# Editing a minibinder against a sigma-70 family factor

The target is a sigma-70 family RNA polymerase sigma factor from the Terrabacteria group.

Target sequence: MRALGRPAGDDDRPLIERVRKGDQDAARTLYERYFDRIYNYVYARLGRAEDAEDLAIDTMTRSLTRLDQFQDQGVAFSSWVYKIAHNATIDHYRRHGKVTLVSLEQATLPQSADPSELAVEQLSNEDLRIALRALTDEQQQVLILRFFQDLTAAQVAGIMGKSVGAVQALQHRALGSLERALQGRAVN

Starting binder sequence: MPPFDVENMTEEEFEEVVEESKQIIKSLLRSGRKRNRRLALLYFLYLAEFIFEFLKVKKEKKKR

Modelled complex:
């Protein structure tokens, strides 16, 4: 029986070596292993499906064009790919956040006109995503990686360039901030 | 996909092809249709092959 599907793991080095040699089956496996994960990471950060698709393709492509830079760092490939995705997300947010903020400031927001219609205290996945985006960049990153991507604290430490203890402390603080943000959305 | 002469391609031409290919892949994904998502993957594999051929040629030129 051939093993046709490997679960994503911490060490992709045998796959990457095949990719470096132009192995098309390896390239397909790499895409299938990472595209949806990167998409979900970016979607959790930006909240727009089209942007998440665009940045996931940018991330996958950049990981290939810079593949030679990876081989000498002693870091898990997943950590390196997530760092590329994070940097792309930050660049996108800075470029489009100013435009979005200006548009929001110019628009009249009628949300406060009828608070009685908001008495239902039900949270949606969209409410969670909005609350998450109110946190700092590091707080968003740690929560998404730990709980949306189901990575261990050690894996997240590698991605973020922090100690495991620092990740755990950041995670604790981030959960507190998220809880407060969700309470504000549920009341409003 | 048109064949590319990677042996004589500049880095600027390479970057243009990569960017154009990314835009095609992104457009296919935006359609939301299952067949276009499959086509986007196939296009990505073509792009990956193109990238590896260019980097291989560039590495060989550096040895000279």
């Amino acid at each position: 029986m051939r093993a046709l599907g490997r679960p994503a793991g911490d060490d992709d080095r045998p796959l990457i070596e095949r990719v470096r040699k132009g192995d098309q089956d390896a390239a397909r496996t790499l895409y299938e292993r990472y595209f949806d994960r990167i998409y979900n990471y970016v979607y959790a950060r930006l909240g727009r499906a089209e942007d998440a698709e665009d940045l996931a393709i940018d991330t996958m492509t950049r990981s290939l064009t810079r593949l030679d830079q990876f081989q000498d760092q002693g870091v898990a490939f997943s950590s390196w790919v997530y760092k590329i995705a994070h940097n792309a997300t930050i660049d996108h947010y800075r470029r489009h956040g100013k435009v979005t903020l200006v548009s929001l400031e110019q628009a009249t927001l009628p949300q406060s006109a009828d608070p009685s219609e908001l008495a239902v205290e039900q949270l949606s996945n969209e409410d969670l995503r909005i609350a998450l985006r109110a946190l700092t960049d590091e707080q968003q990153q740690v929560l998404i990686l730990r709980f949306f991507q189901d990575l261990t604290a050690a894996q997240v430490a590698g991605i973020m360039g922090k100690s495991v203890g620092a990740v755990q402390a950041l995670q604790h603080r981030a959960l507190g901030s998220l809880e407060r943000a969700l309470q504000g959305r549920a009341v409003n | 996909m048109p064949p590319f002469d990677v042996e004589n391609m500049t880095e600027e031409e390479f970057e243009e092809v990569v960017e154009e290919s990314k835009q095609i892949i992104k457009s296919l994904l935006r359609s939301g249709r299952k067949r276009n998502r499959r086509l986007a993957l196939l296009y990505f594999l073509y792009l990956a092959e193109f990238i590896f051929e260019f980097l291989k040629v560039k590495k060989e030129k550096k040895k000279r």

Every structure here is computed, and every binding outcome is inferred from those structures, with nothing measured.

## L45->G

Is the L45->G variant predicted to be a poorer binder than the starting design? No, a better one.

L45, on the binder's second helix, packs against the target's A27 and R28. Glycine only grazes those residues and Q24, but its neighbors gain contacts: binder L41 with target E32, L42 with R28, and F44 with A27. Glycine usually costs a helix some stability, so the likely benefit is that removing a bulky side chain lets this helix settle against the target. G45 is carried forward.

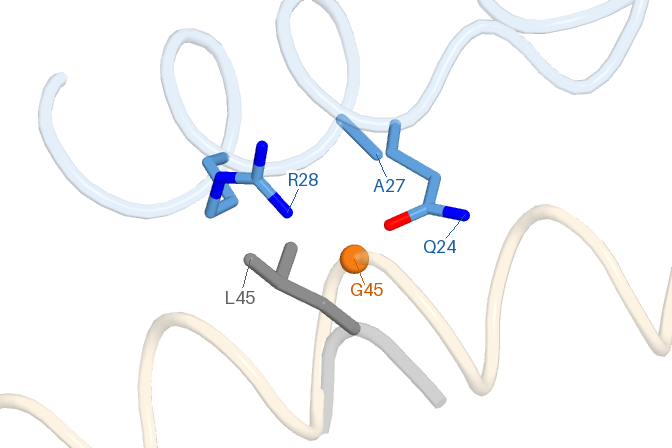
L45->G beside target Q24, A27 and R28, with the old side chain in gray, the new one in orange and the target's residues in blue. In every panel, a dashed line is a polar contact in that particular model; only those that persist from model to model count as bonds in the text.

## I25->Y

In what direction, if any, would I25->Y move predicted binding? Sharply downward.

I25 sits on the binder's first helix and packs against the target's I57, a natural pairing of aliphatic side chains. With tyrosine, the binder has no reliable modelled placement. The large ring and polar hydroxyl may not fit the space that isoleucine fills, and I25 stays.

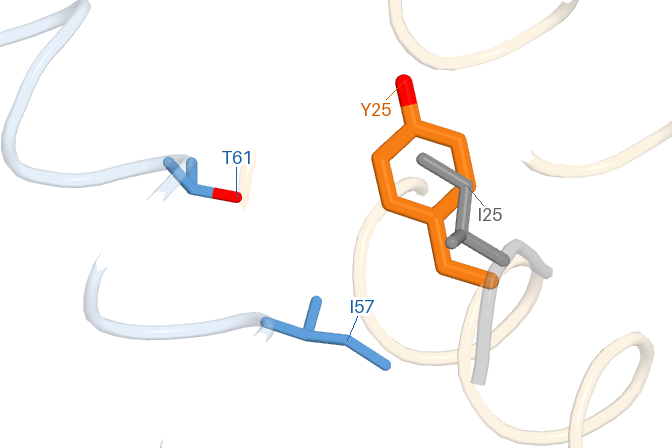
I25->Y with target I57 and T61.

## K22->M

What is the best estimate: does K22->M strengthen, weaken or preserve binding? It weakens it greatly, by this prediction.

K22, on the first helix, lies against the target's I57 and T61 and forms a salt bridge with D58. Methionine offers a similar flexible chain but cannot make that bridge, and the variant's docking is uncertain. Greasy contact alone seems insufficient here, so the lysine is kept.

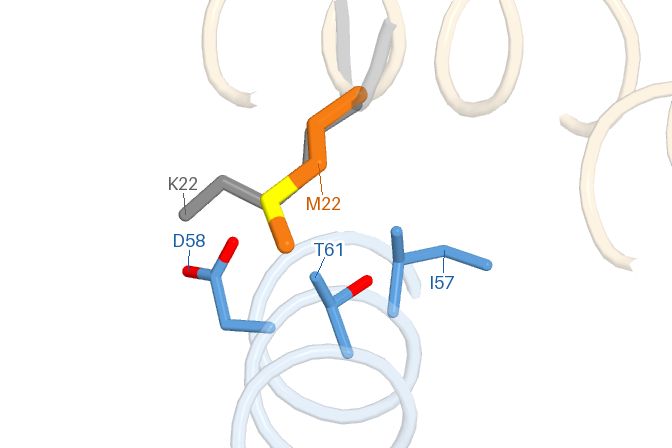
K22->M laid onto the earlier design's pose, with target I57, D58 and T61.

## V18->S

True or false: the V18->S variant and the best design so far are expected to bind about equally? False; the variant is predicted to bind far worse.

V18, on the first helix, only brushes the target's T61, yet serine leaves the complex without a dependable pose. So light a contact does not explain the loss. Valine may help hold the binder's own helices together, a job that suits a small polar residue poorly. V18 remains.

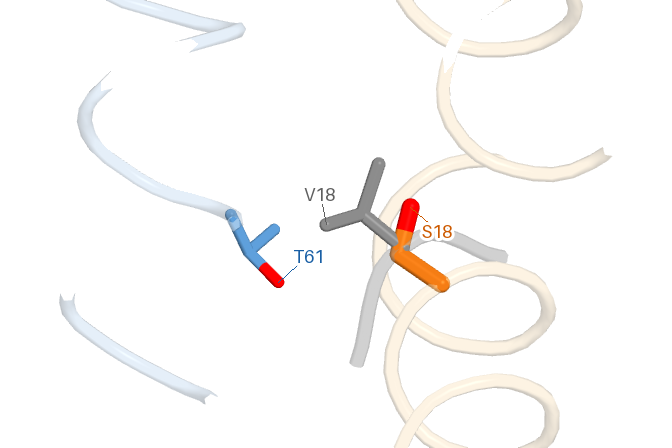
V18->S next to target T61.

## F52->M

Does F52->M make a poorer binder than the best design so far? No, it is predicted to make a better one.

In the best design so far, F52 on the second helix rests against the target's V19, R20, L64 and L67. Methionine keeps all of these and adds G22, while binder E49 also comes to pack on G22. A flexible hydrophobic chain probably follows this largely nonpolar surface more closely than a rigid ring. M52 joins G45 in the best design so far.

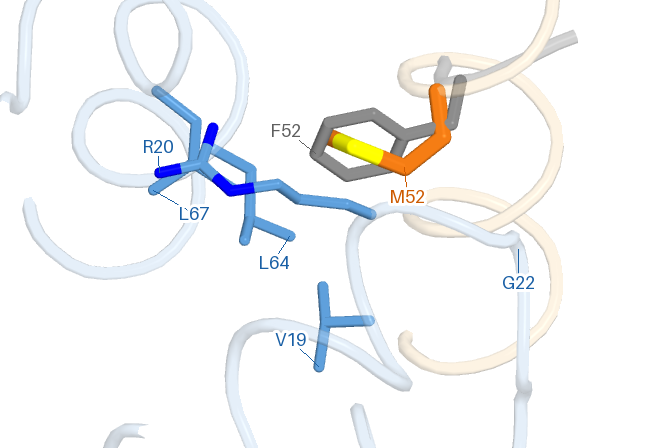
F52->M among target V19, R20, G22, L64 and L67.

## A48->Q

Which way, if at all, does A48->Q shift modelled binding? Down, by a large margin.

A48, on the second helix, lightly touches the target's A27 and L64. The glutamine variant cannot be placed with confidence. Alanine's light touch need not mean there is room to spare: a longer, polar side chain probably crowds this nonpolar spot. Alanine stays.

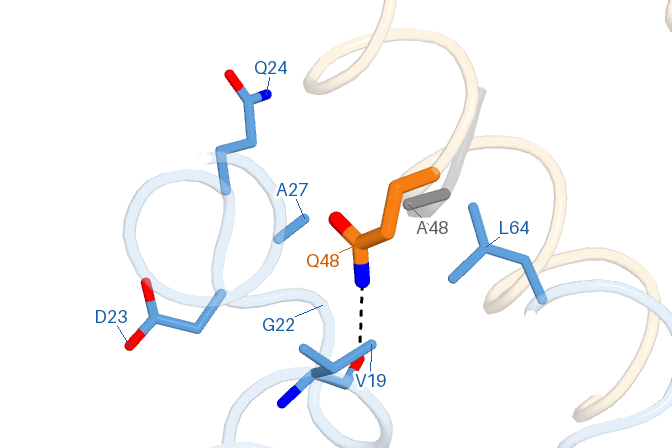
A48->Q with target V19, G22, D23, Q24, A27 and L64.

## E49->D

Should we expect E49->D to strengthen, weaken or preserve binding? The prediction is that it weakens it severely.

E49, on the second helix, packs against the target's G22 and Q24 and hydrogen bonds to Q24. Aspartate keeps the charge and all of those interactions, so the contacts do not account for the drop. One possibility is that aspartate, a poorer helix former, unsettles a helix that already contains G45. E49 is retained.

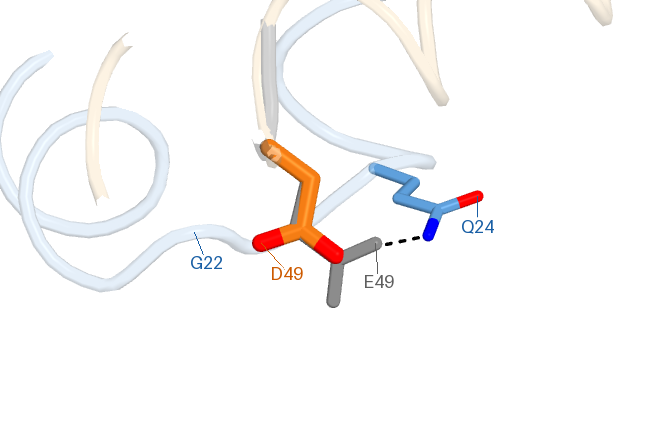
E49->D beside target G22 and Q24.

## L41->V

Is it true that the L41->V variant and the best design so far should bind about equally? True, they are about equal in the prediction.

L41, on the second helix, lies against the target's R28, Y31 and E32, and the shorter valine reaches the same residues. Either aliphatic side chain seems able to cover the tyrosine ring and the carbon stems of its charged neighbors. With nothing gained, L41 stays.

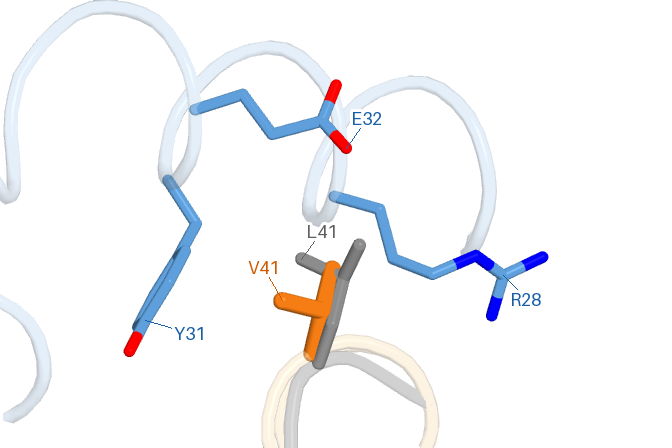
L41->V against target R28, Y31 and E32.

## E49->K

Is the E49->K variant a poorer binder than the best design so far? No, it is predicted to be an equivalent one.

Lysine reverses the charge and gives up the hydrogen bond to the target's Q24, while still packing on G22 and Q24. Neither the negative charge nor that bond appears essential. What glutamate and lysine share, and aspartate lacks, is a longer side chain that sits comfortably in a helix, which may matter more. The design keeps E49.

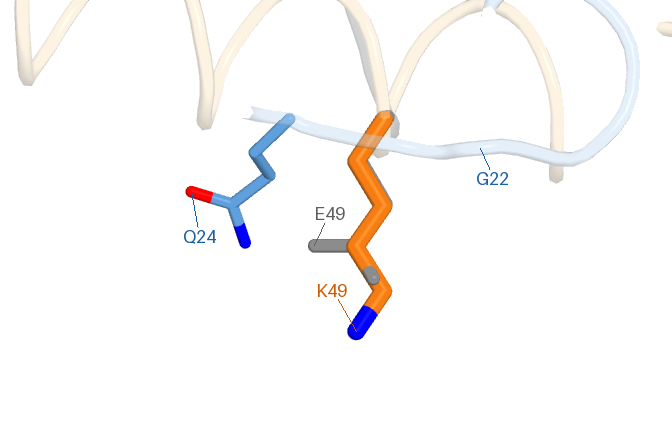
E49->K with target G22 and Q24.

## F44->N

Where, if anywhere, would F44->N take predicted binding? A long way down.

F44, on the second helix, nestles among the target's A27, Y31, M60 and L64, a hydrophobic patch that spans two helices. With asparagine, no trustworthy pose emerges. A small polar amide is presumably a poor substitute for a ring that covers so much nonpolar surface, and F44 is kept.

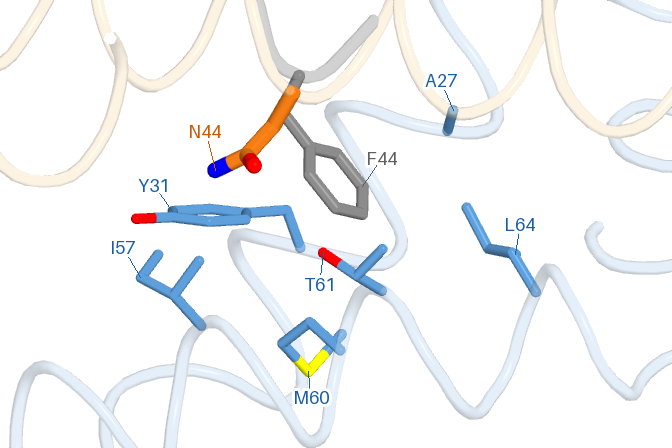
F44->N laid onto the earlier design's pose, with target A27, Y31, I57, M60, T61 and L64.

## I51->M

By the best estimate, does I51->M strengthen, weaken or preserve binding? It weakens computed binding considerably.

I51, on the second helix, packs against the target's L64 and T65. Methionine is also hydrophobic, but the binder's position becomes uncertain. This site may need the compact, branched shape of isoleucine, even though methionine suits position 52 next door. I51 stays.

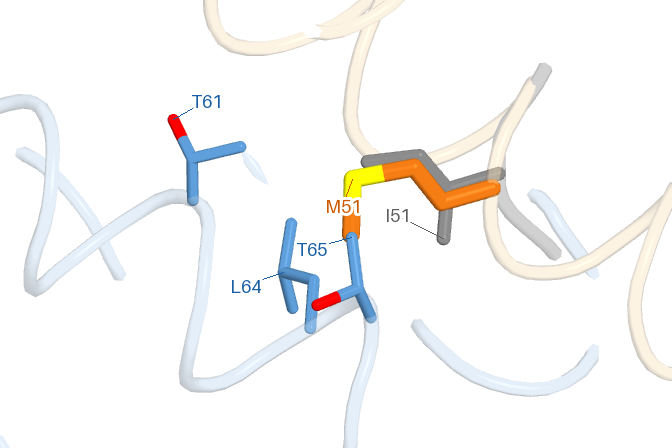
I51->M laid onto the earlier design's pose, with target T61, L64 and T65.

## K26->Q

True or false: K26->Q leaves predicted binding about level with the best design so far? False; the variant is expected to bind worse.

K26, on the first helix, packs on the target's D54 and I57 and makes a salt bridge with D58. Glutamine keeps the packing and hydrogen bonds to the backbone of D54, but the bridge is gone and the pose shifts. Binder K22 trades its packing on target I57 for packing on D58, and binder A48 settles against L64. A neutral hydrogen bond apparently cannot replace a positive charge on this acidic stretch, so K26 remains.

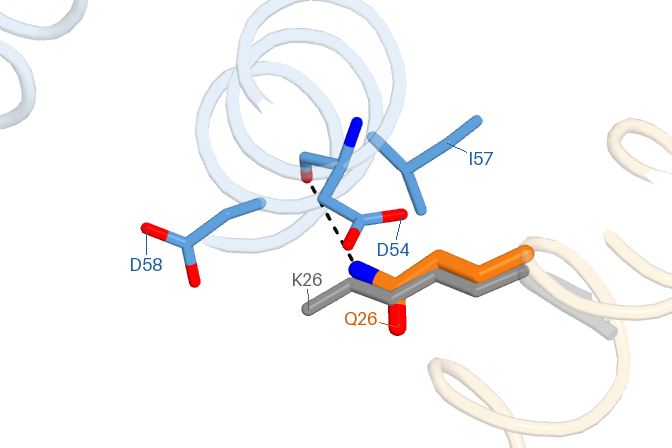
K26->Q near target D54, I57 and D58.

## F44->V

Would the F44->V variant be a poorer binder than the best design so far? Yes, far poorer, according to the prediction.

Unlike asparagine, valine is hydrophobic, yet it too leaves the docking unresolved. It is probably too short to span the target's A27, Y31, M60 and L64 as the ring does, and it is less at home in a helix. Phenylalanine stays.

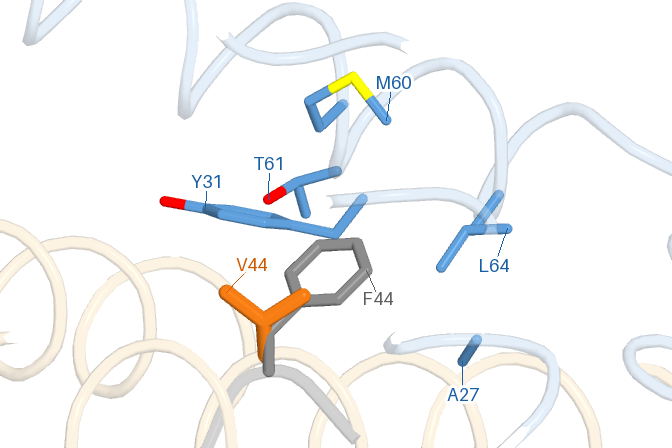
F44->V laid onto the earlier design's pose, with target A27, Y31, M60, T61 and L64.

## F44->L

In what direction, if any, does F44->L move expected binding? Steeply downward.

Leucine is larger than valine and forms helices readily, but again the binder finds no convincing placement. Taken together, the asparagine, valine and leucine variants suggest that the patch around the target's Y31 and M60 needs the size or flat aromatic face of phenylalanine. F44 is retained.

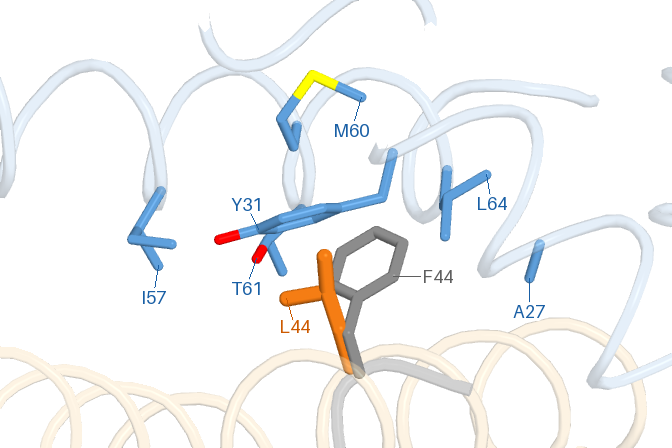
F44->L laid onto the earlier design's pose, with target A27, Y31, I57, M60, T61 and L64.

## K26->H

Is K26->H likely to strengthen, weaken or preserve binding? It weakens it, by the computed estimate.

Histidine hydrogen bonds to the target's E53 and D54 and packs against both, as well as I57. However, the salt bridge to D58 disappears, the pose shifts, and binder L29 loses its packing on E53. Histidine is mostly uncharged at neutral pH, and as with glutamine, new hydrogen bonds do not seem to repay the lost ion pair. K26 stays.

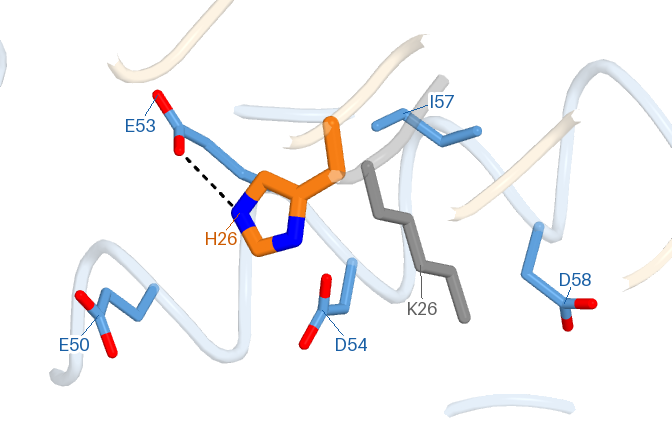
K26->H with target E50, E53, D54, I57 and D58.

## K22->R

Is it true that the K22->R variant should bind about as well as the best design so far? False; it is predicted to bind much worse.

Arginine keeps the salt bridge with the target's D58 and the packing on I57 and T61, and adds packing on D58. These contacts offer no explanation for the loss. Since methionine also fares badly, the site may need both lysine's charge and its slender shape. K22 is kept.

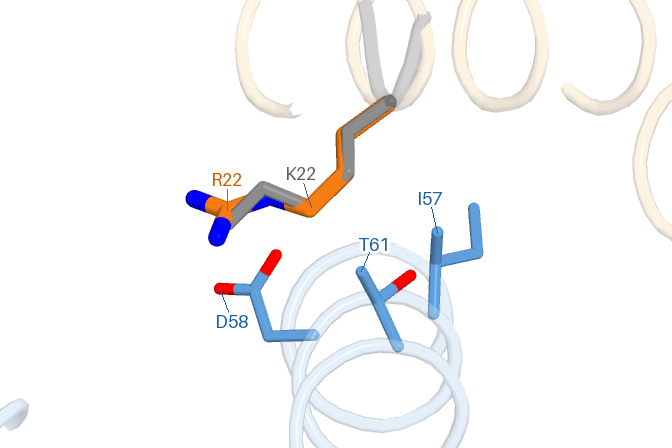
K22->R beside target I57, D58 and T61.

## What this target wants from a binder

The best design overall carries L45->G and F52->M. It is predicted to bind far better than the starting design, and its interface is modelled with confidence.

Final binder sequence: MPPFDVENMTEEEFEEVVEESKQIIKSLLRSGRKRNRRLALLYFGYLAEFIMEFLKVKKEKKKR

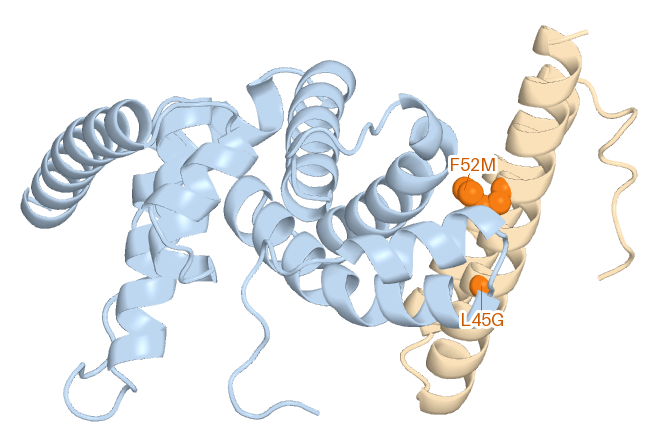
The whole final complex, with the target in pale blue, the binder in pale orange and the side chains that differ from the start as orange spheres.

On the binder's first helix, the predictions favor positive charge facing the target's acidic residues. K22 and K26 pair with D58, and lysine does better than each alternative tried at either position. R30 pairs with D54, though it is never varied. Beside these charges, I25 and the untested L29 cover the target's I57, and V18 is worth keeping despite its slight contact.

On the second helix, the predictions favor hydrophobic side chains of particular shapes: phenylalanine at 44 against the target's A27, Y31, M60 and L64, branched isoleucine at 51 against L64 and T65, and flexible methionine at 52 against V19, R20, G22, L64 and L67. Small residues suit 45 and 48, both near the target's A27. There is some freedom at 41, which takes leucine or valine, and at 49, which takes glutamate or lysine.

The predictions argue against adding bulk at 25 or 48, shrinking F44, putting serine at 18 or removing the charge at 22 or 26. They also warn against assuming that a similar residue is a safe one: E49->D and K22->R keep their contacts, yet both are predicted to bind far worse.